Designing a minibinder against the Obg domain

The target is the Obg domain of the GTPase Obg from Borreliella afzelii.

Target sequence: YNFKDSVSITVVSGNGGSGCVSFLREKFNAKGGPDGGNGGSGGSVIFKVRENLRTLSFYKNGHVLCAKNGQPGMGFKRSGANGKDLILFVPPNTDIYNENDGTLLCRLENLNDEFVILKGGRGGLGNWNFKTSVRRAPRFAQPGESGNSLNVRLELFLV

Starting binder sequence: MLDRVSRILKGQVREAAKVSDKDPLELGREVMVKNSDLVGELTEEEQIELFDRLEELADELRQ

Predicted complex (target, then binder):
Amino acid sequence: YNFKDSVSITVVSGNGGSGCVSFLREKFNAKGGPDGGNGGSGGSVIFKVRENLRTLSFYKNGHVLCAKNGQPGMGFKRSGANGKDLILFVPPNTDIYNENDGTLLCRLENLNDEFVILKGGRGGLGNWNFKTSVRRAPRFAQPGESGNSLNVRLELFLV
Amino acid sequence: MLDRVSRILKGQVREAAKVSDKDPLELGREVMVKNSDLVGELTEEEQIELFDRLEELADELRQ
Repeated sequence: YNFKDSVSITVVSGNGGSGCVSFLREKFNAKGGPDGGNGGSGGSVIFKVRENLRTLSFYKNGHVLCAKNGQPGMGFKRSGANGKDLILFVPPNTDIYNENDGTLLCRLENLNDEFVILKGGRGGLGNWNFKTSVRRAPRFAQPGESGNSLNVRLELFLV
Repeated sequence: MLDRVSRILKGQVREAAKVSDKDPLELGREVMVKNSDLVGELTEEEQIELFDRLEELADELRQ
């Protein structure tokens, strides 16, 4: 059985969903107002300490682990669902470094400590947000904000 | 959905390997990041299995 004291992985947060371009359909009005809702947020990547973990053996060097994207906005001003966060469990006394530059990002010492290593991308605004007294029927919406990726090195240390 | 994502990403790795001298497993990691929207739809266990399948492909390409 291989015991791992250190492992390098890539983590990817989710993209925000795009805003929706849509318009209300009314029986006696051919030109309904904008009703496109916002996209949901992308999922974040979060490290959490768990009591029953004693090793980093769940992870292998080179793993790529991705959170879920937020969903697009919908008509009737409905927001898209937020993407599910990616929760990565580690033992107590795990340091997290940026693998590319060696920077210590976080030290997770205690049970139930957690750290958001990457935030998900913000959802884009739907077209209803851009209505003005002059521009009453905007035909555009914002795209979602992209998530990020990061190479990290996890190190388990003894006190 | 894992089988479909696996086929797509394996295809991308095979094409990248034709024009790159990088290790095929590094190409696999890059392809997973590039397709994070598809990979993120998988459960964490499925993402690990996907990596294992790309590792298997990398071994095949190295011979």

All structures and outcomes here come from computed predictions, with no affinities measured.

The first mutant, R29->N/D37->W/F51->L, is a far poorer predicted binder than the start. In the starting binder, R29 on helix 2 lies against target G62 and V64, D37 grazes target N69, and F51 on helix 3 covers target G62 and H63. The mutant has no reliable placement. Shortening both side chains over G62 may leave a gap, though the bulky tryptophan could also matter. The start remains the working design, which is replaced only when a mutant improves on it.

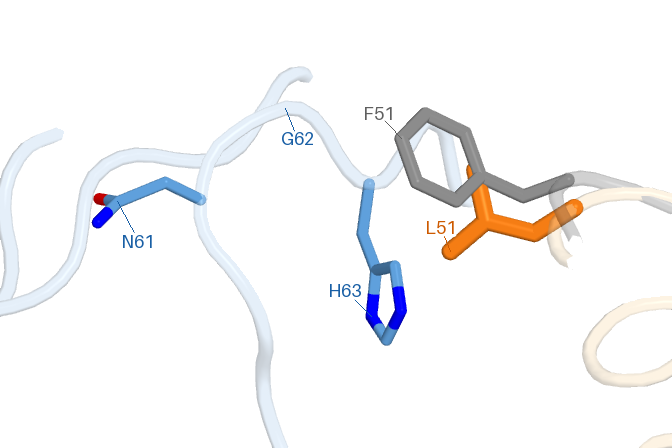
F51->L overlaid on the starting pose near target N61, G62 and H63, with the old side chain gray, the new one orange and target residues blue. Dashes in these pictures mark polar contacts in a single prediction; the text counts only contacts that most of the models share.

R29->Y/G40->Y/F51->L is predicted to diminish binding. The binder adopts a different pose, in which Y29 meets target R139 and F140, and L51 meets target F130 and R135. Where G40 only brushed target C66, A67 and K68, Y40 rests against target R122, Q142, G144 and E145, with backbone-mediated hydrogen bonds to R122 and P143. These new contacts apparently do not make up for the original site.

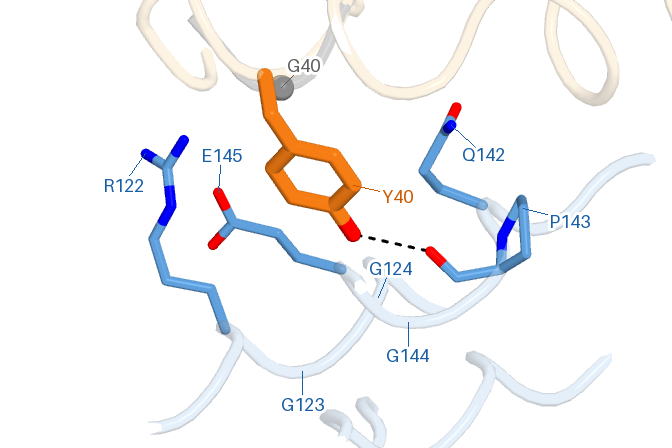
G40->Y near target R122 and Q142 to E145, with the old binder overlaid on the new pose.

With M32->H/Q47->G/D52->E, predicted binding diminishes sharply, and no dependable pose emerges. In the working design, M32 touches target V64, D52 forms a salt bridge with target K60, and Q47 leans on target L65 while hydrogen bonding to the backbone of C66. Glycine cannot supply that side-chain bond and tends to destabilize helices, making it a plausible but unproven culprit.

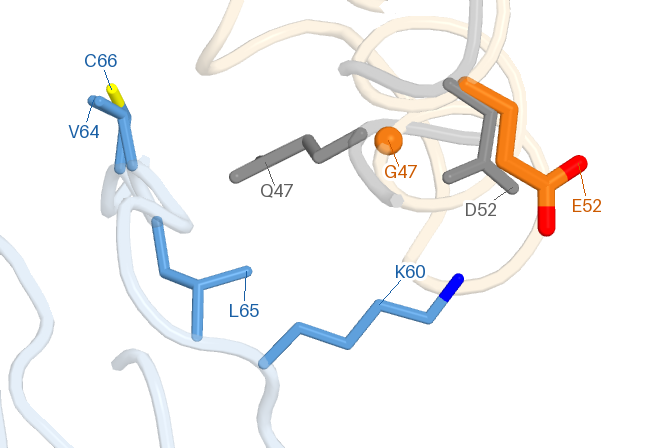
Q47->G/D52->E overlaid on the working pose near target K60, L65 and C66.

Q47->F/F51->N gives a much poorer predicted binder whose position on the target is uncertain. Phenylalanine has no side-chain group to replace the hydrogen bond from Q47 to target C66, while asparagine offers less surface than F51 to target G62 and H63. The binder still has an amide and an aromatic ring at these positions, so their arrangement seems to matter.

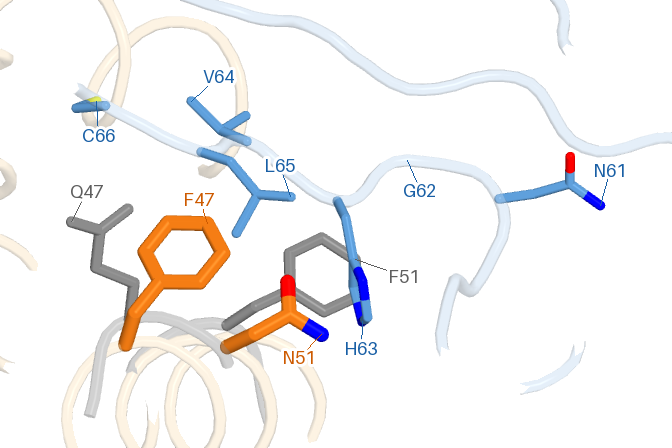
Q47->F/F51->N overlaid on the working pose along target N61 to C66.

The mutations E41->Y/E44->K are predicted to diminish binding greatly, leaving no convincing complex. Binder E41 had formed a salt bridge with target K68, and E44 had rested on target L86. Tyrosine gives up the charge pair, and lysine brings positive charge toward a site that already carries lysines. Either could contribute.

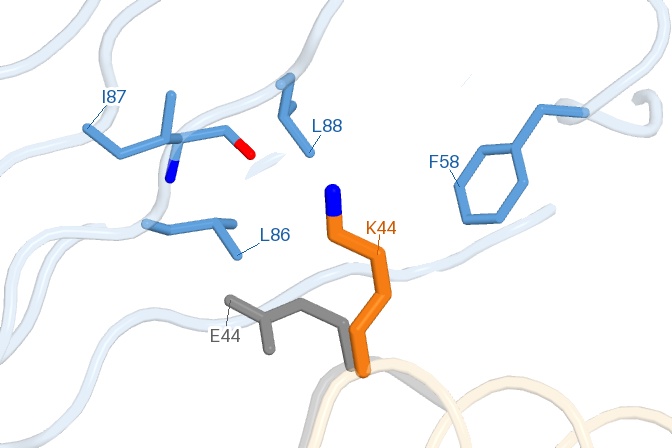
E44->K overlaid on the working pose near target F58, L86 and L88.

S6->A/I48->H is a better predicted binder and becomes the working design. H48 keeps the contacts that I48 made with target F58 and H63 and adds a hydrogen bond to H63, while binder E44 now reaches target F58. Position 6, on helix 1, has no lasting target contact as either residue, although alanine generally favors a helix more than serine does. The gain cannot be assigned to either mutation alone.

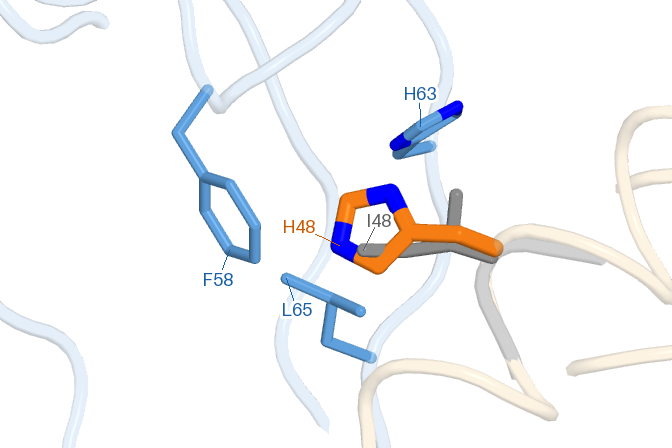
I48->H beside target F58, H63 and L65.

Built on this new design, V39->I/E55->S is a far poorer predicted binder. V39 had touched target C66, and E55 had formed a salt bridge with target K60. The binder now sits differently, with I39 against target F140 and S55 lacking a steady partner. Losing the charge pair, or crowding C66 with a larger side chain, may disfavor the earlier pose.

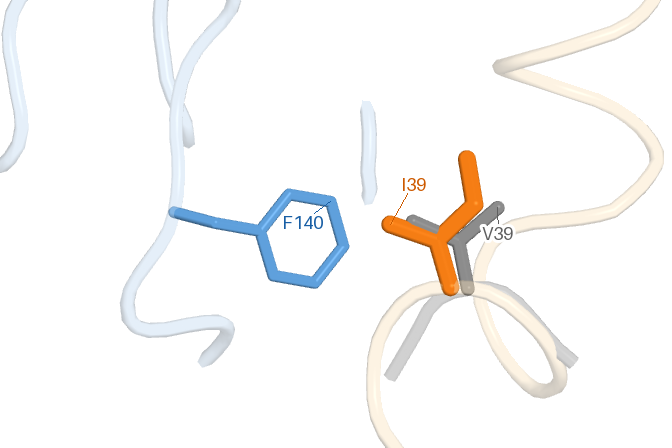
V39->I near target F140, with the old binder overlaid on the new pose.

Predicted binding diminishes steeply with E44->D/F51->A/E55->Q, and the mutant cannot be placed with confidence. Aspartate shortens the side chain that reached target F58, alanine removes the ring over target G62 and H63, and glutamine neutralizes a partner of target K60. Even conservative-looking mutations can remove the reach or charge that a contact uses, though their separate effects are unknown here.

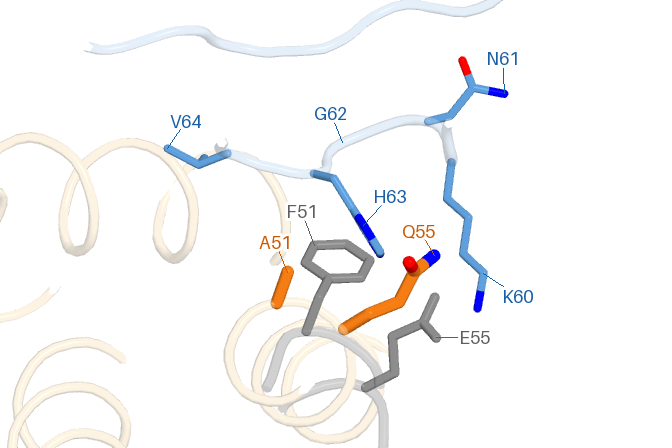
F51->A/E55->Q beside target K60, G62 and H63.

R29->Y/G40->V is predicted to diminish binding by a wide margin. No trustworthy pose remains to inspect, but the old contacts suggest possible causes. A rigid tyrosine ring may fit target G62 and V64 less well than flexible R29, and a branched valine may lack room where G40 skims target C66, A67 and K68.

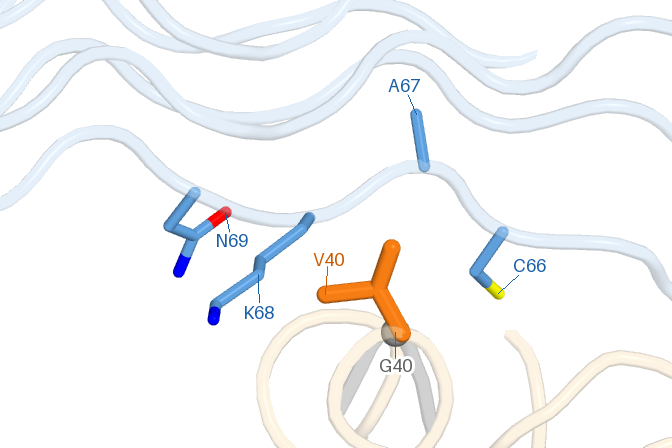
G40->V overlaid on the working pose near target C66 to N69.

E30->I/S36->A/H48->I is predicted to boost binding, and all three mutations are carried forward. Position 30 makes no persistent target contact before or after. S36 had touched target V12 and C66, and A36 retains V12, a nonpolar partner suited to its methyl group. The restored I48 still lies against target F58 and H63 but gives up the hydrogen bond, so that bond appears dispensable. The contacts alone do not explain the gain, though alanine may also steady helix 2.

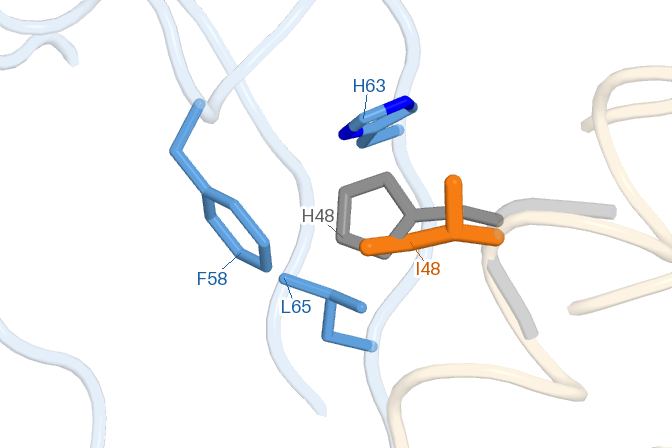
H48->I beside target F58, H63 and L65.

Next comes E44->V/Q47->I/F51->T, a much poorer predicted binder with no settled pose. It replaces the residue on target L86, the hydrogen bond donor to the backbone of target C66, and the ring now spanning target K60, G62 and H63. All the incoming side chains branch close to the backbone, which may also strain helix 3.

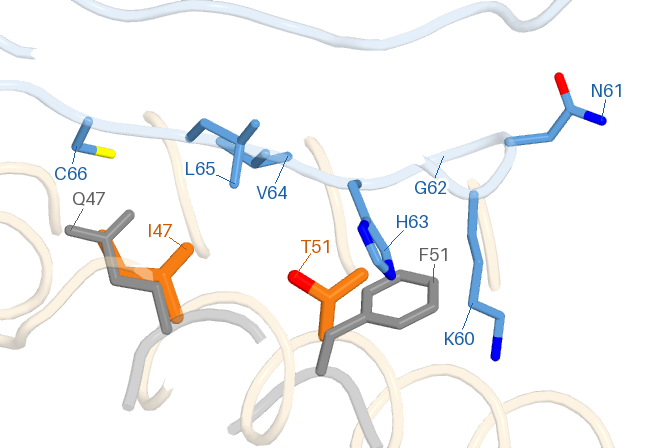
Q47->I/F51->T along target K60 to C66.

On its own, A36->D is predicted to diminish binding severely. A36 fits against target V12, whereas the aspartate mutant finds no reliable position. Because this is a single mutation, the loss can be traced to one site. A likely reason is that a larger, charged group must shed water to approach a nonpolar side chain that offers nothing in return.

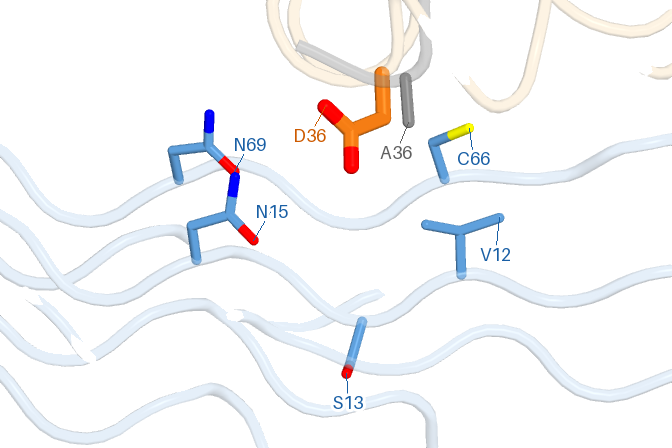
A36->D near target V12, C66 and N69.

The single mutation E44->I yields a better predicted binder and joins the working design. E44 touched target L86, and I44 spans both L86 and F58. These target side chains are hydrophobic, so isoleucine probably covers them more favorably than a charged glutamate can.

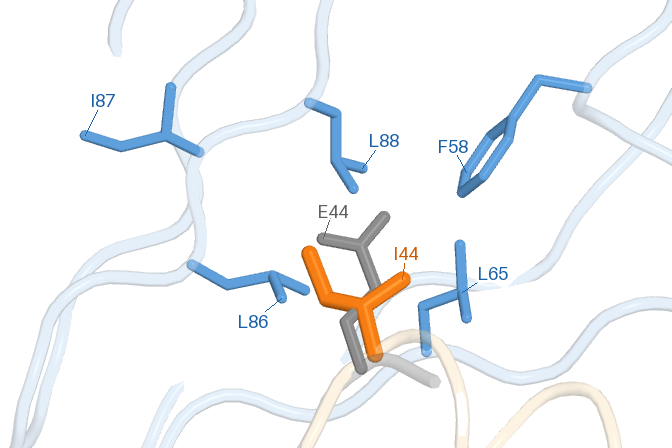
E44->I among target F58, L65, L86 and L88.

I44->V/I48->M leaves predicted binding about the same. The shorter V44 keeps target F58 but loses L86, while the longer M48 adds target Y59 and L65 to the existing F58 and H63 contacts. A loss and a gain may cancel, or both mutations may be nearly neutral. The working design keeps its two isoleucines.

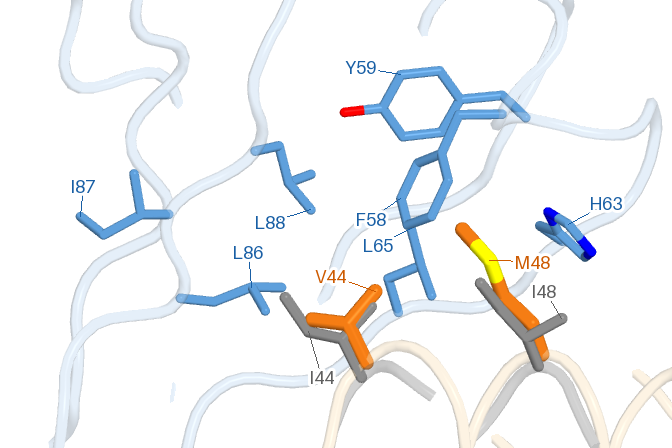
I44->V/I48->M near target F58, Y59, H63, L65 and L86.

M32->L makes a comparable predicted binder and is not adopted. Leucine rests on target V64 as methionine did, although binder A36 loses a contact with target C66 that it has in the current working design. Another aliphatic side chain of similar size seems adequate here.

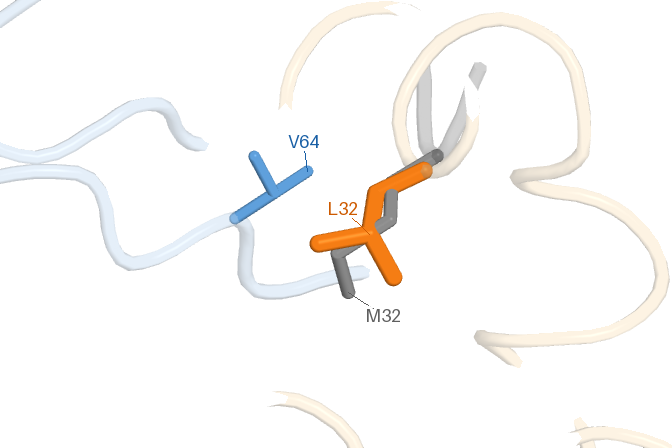
M32->L beside target V64.

The pair M32->E/F51->H is predicted to diminish binding drastically, with no well-defined complex. Glutamate puts a charge where M32 met the nonpolar target V64. Histidine keeps a ring where F51 covered target K60, G62 and H63, but a smaller and more polar one. Both changes plausibly weaken hydrophobic packing.

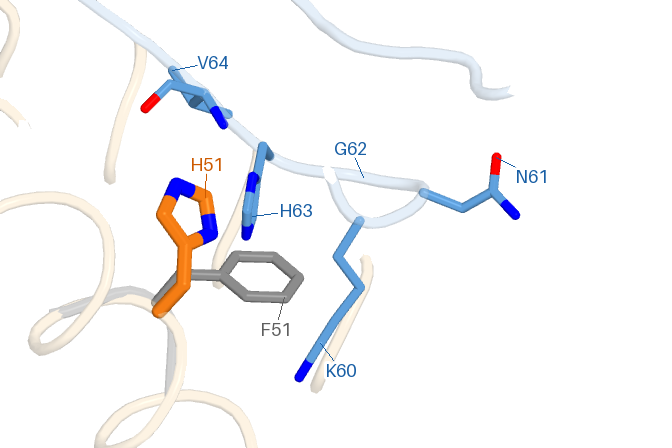
F51->H overlaid on the working pose near target K60, G62 and H63.

D37->R/E41->L/I44->D is a far poorer predicted binder, and its placement is unresolved. D37 had only a glancing contact with target N69, so the other mutations are easier to interpret. Leucine cannot keep the salt bridge to target K68, and aspartate brings charge to target F58 and L86, where isoleucine had outperformed glutamate.

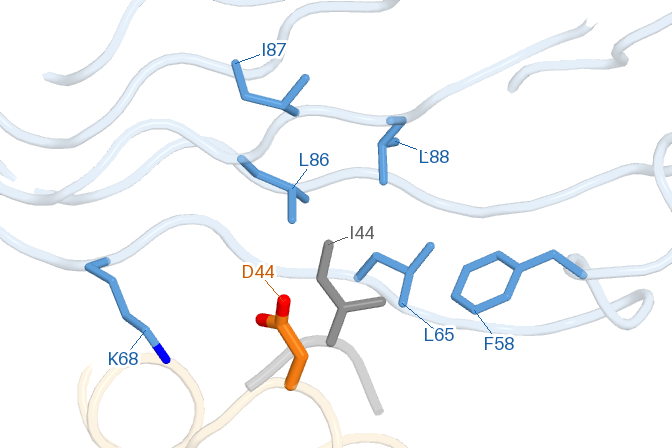
I44->D near target F58, L65, K68 and L86.

M32->W alone greatly diminishes predicted binding and leaves no credible pose. Methionine and leucine both fit against target V64, so being hydrophobic is evidently not enough. The broad, rigid ring system of tryptophan is probably too large for the space.

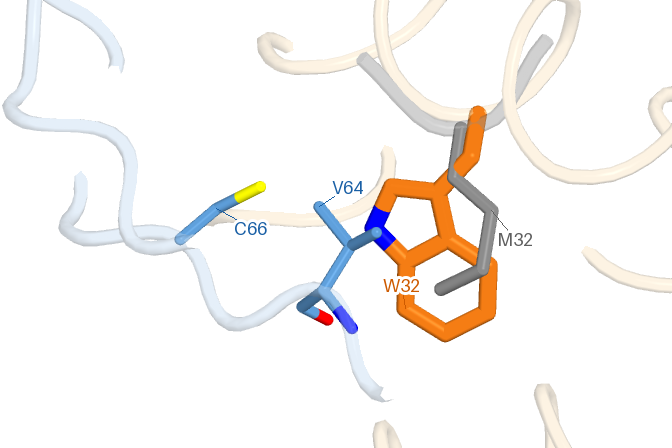
M32->W beside target V64 and C66.

R29->S/V39->L produces a much poorer predicted binder. S29 forms a hydrogen bond to the backbone of target G62 but loses the packing of R29 against G62 and V64, while L39 touches target C66 as V39 did. The new bond may not repay the lost surface, or leucine may fit less well despite keeping the same partner.

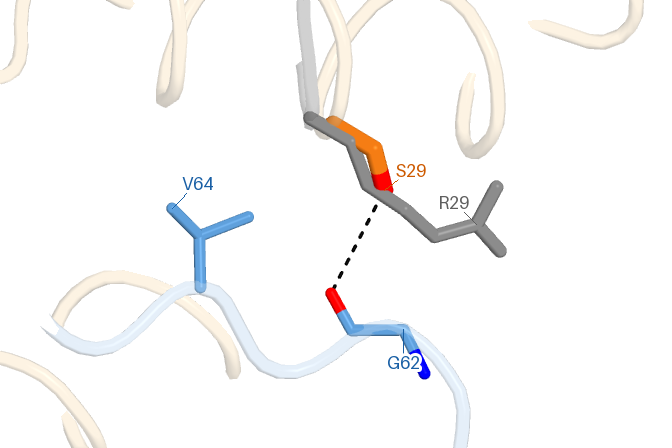
R29->S beside target G62 and V64.

The best design overall is the working design reached with E44->I, a far better predicted binder than the start, with a confidently modelled interface. It carries S6->A/E30->I/S36->A/E44->I, position 48 having returned to isoleucine.

Final sequence: MLDRVARILKGQVREAAKVSDKDPLELGRIVMVKNADLVGELTIEEQIELFDRLEELADELRQ

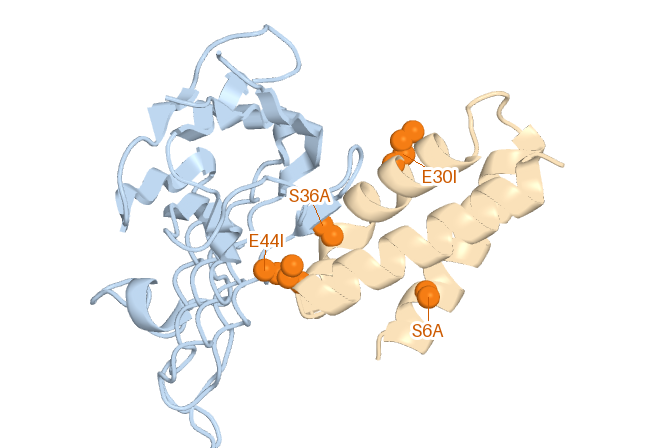
The whole final complex, with the target pale blue, the binder pale orange and side chains that differ from the start as orange spheres.

The predictions favor a binder whose helices 2 and 3 present closely fitted nonpolar side chains. On helix 2, that means a small A36 against target V12 and C66, V39 on C66, and methionine or leucine at 32 joining V33 and the long R29 on target V64. On helix 3, it means I44 across target F58 and L86, the only gain traced to a single mutation, and F51 over target K60, G62 and H63. Position 48, facing target F58 and H63, is more tolerant, accommodating isoleucine, histidine or methionine in the combinations tried.

Around this core, the favored design keeps Q47 for its hydrogen bond to the backbone of target C66, E41 opposite target K68, and D52 and E55 opposite target K60. The predictions argue most directly against aspartate at 36 and tryptophan at 32, and they prefer isoleucine to a charged residue at 44. Every mutant that replaces binder R29, V39, G40, Q47, F51 or a salt-bridging acid is also a poorer predicted binder, so these residues are sensible to keep, although none is tested alone.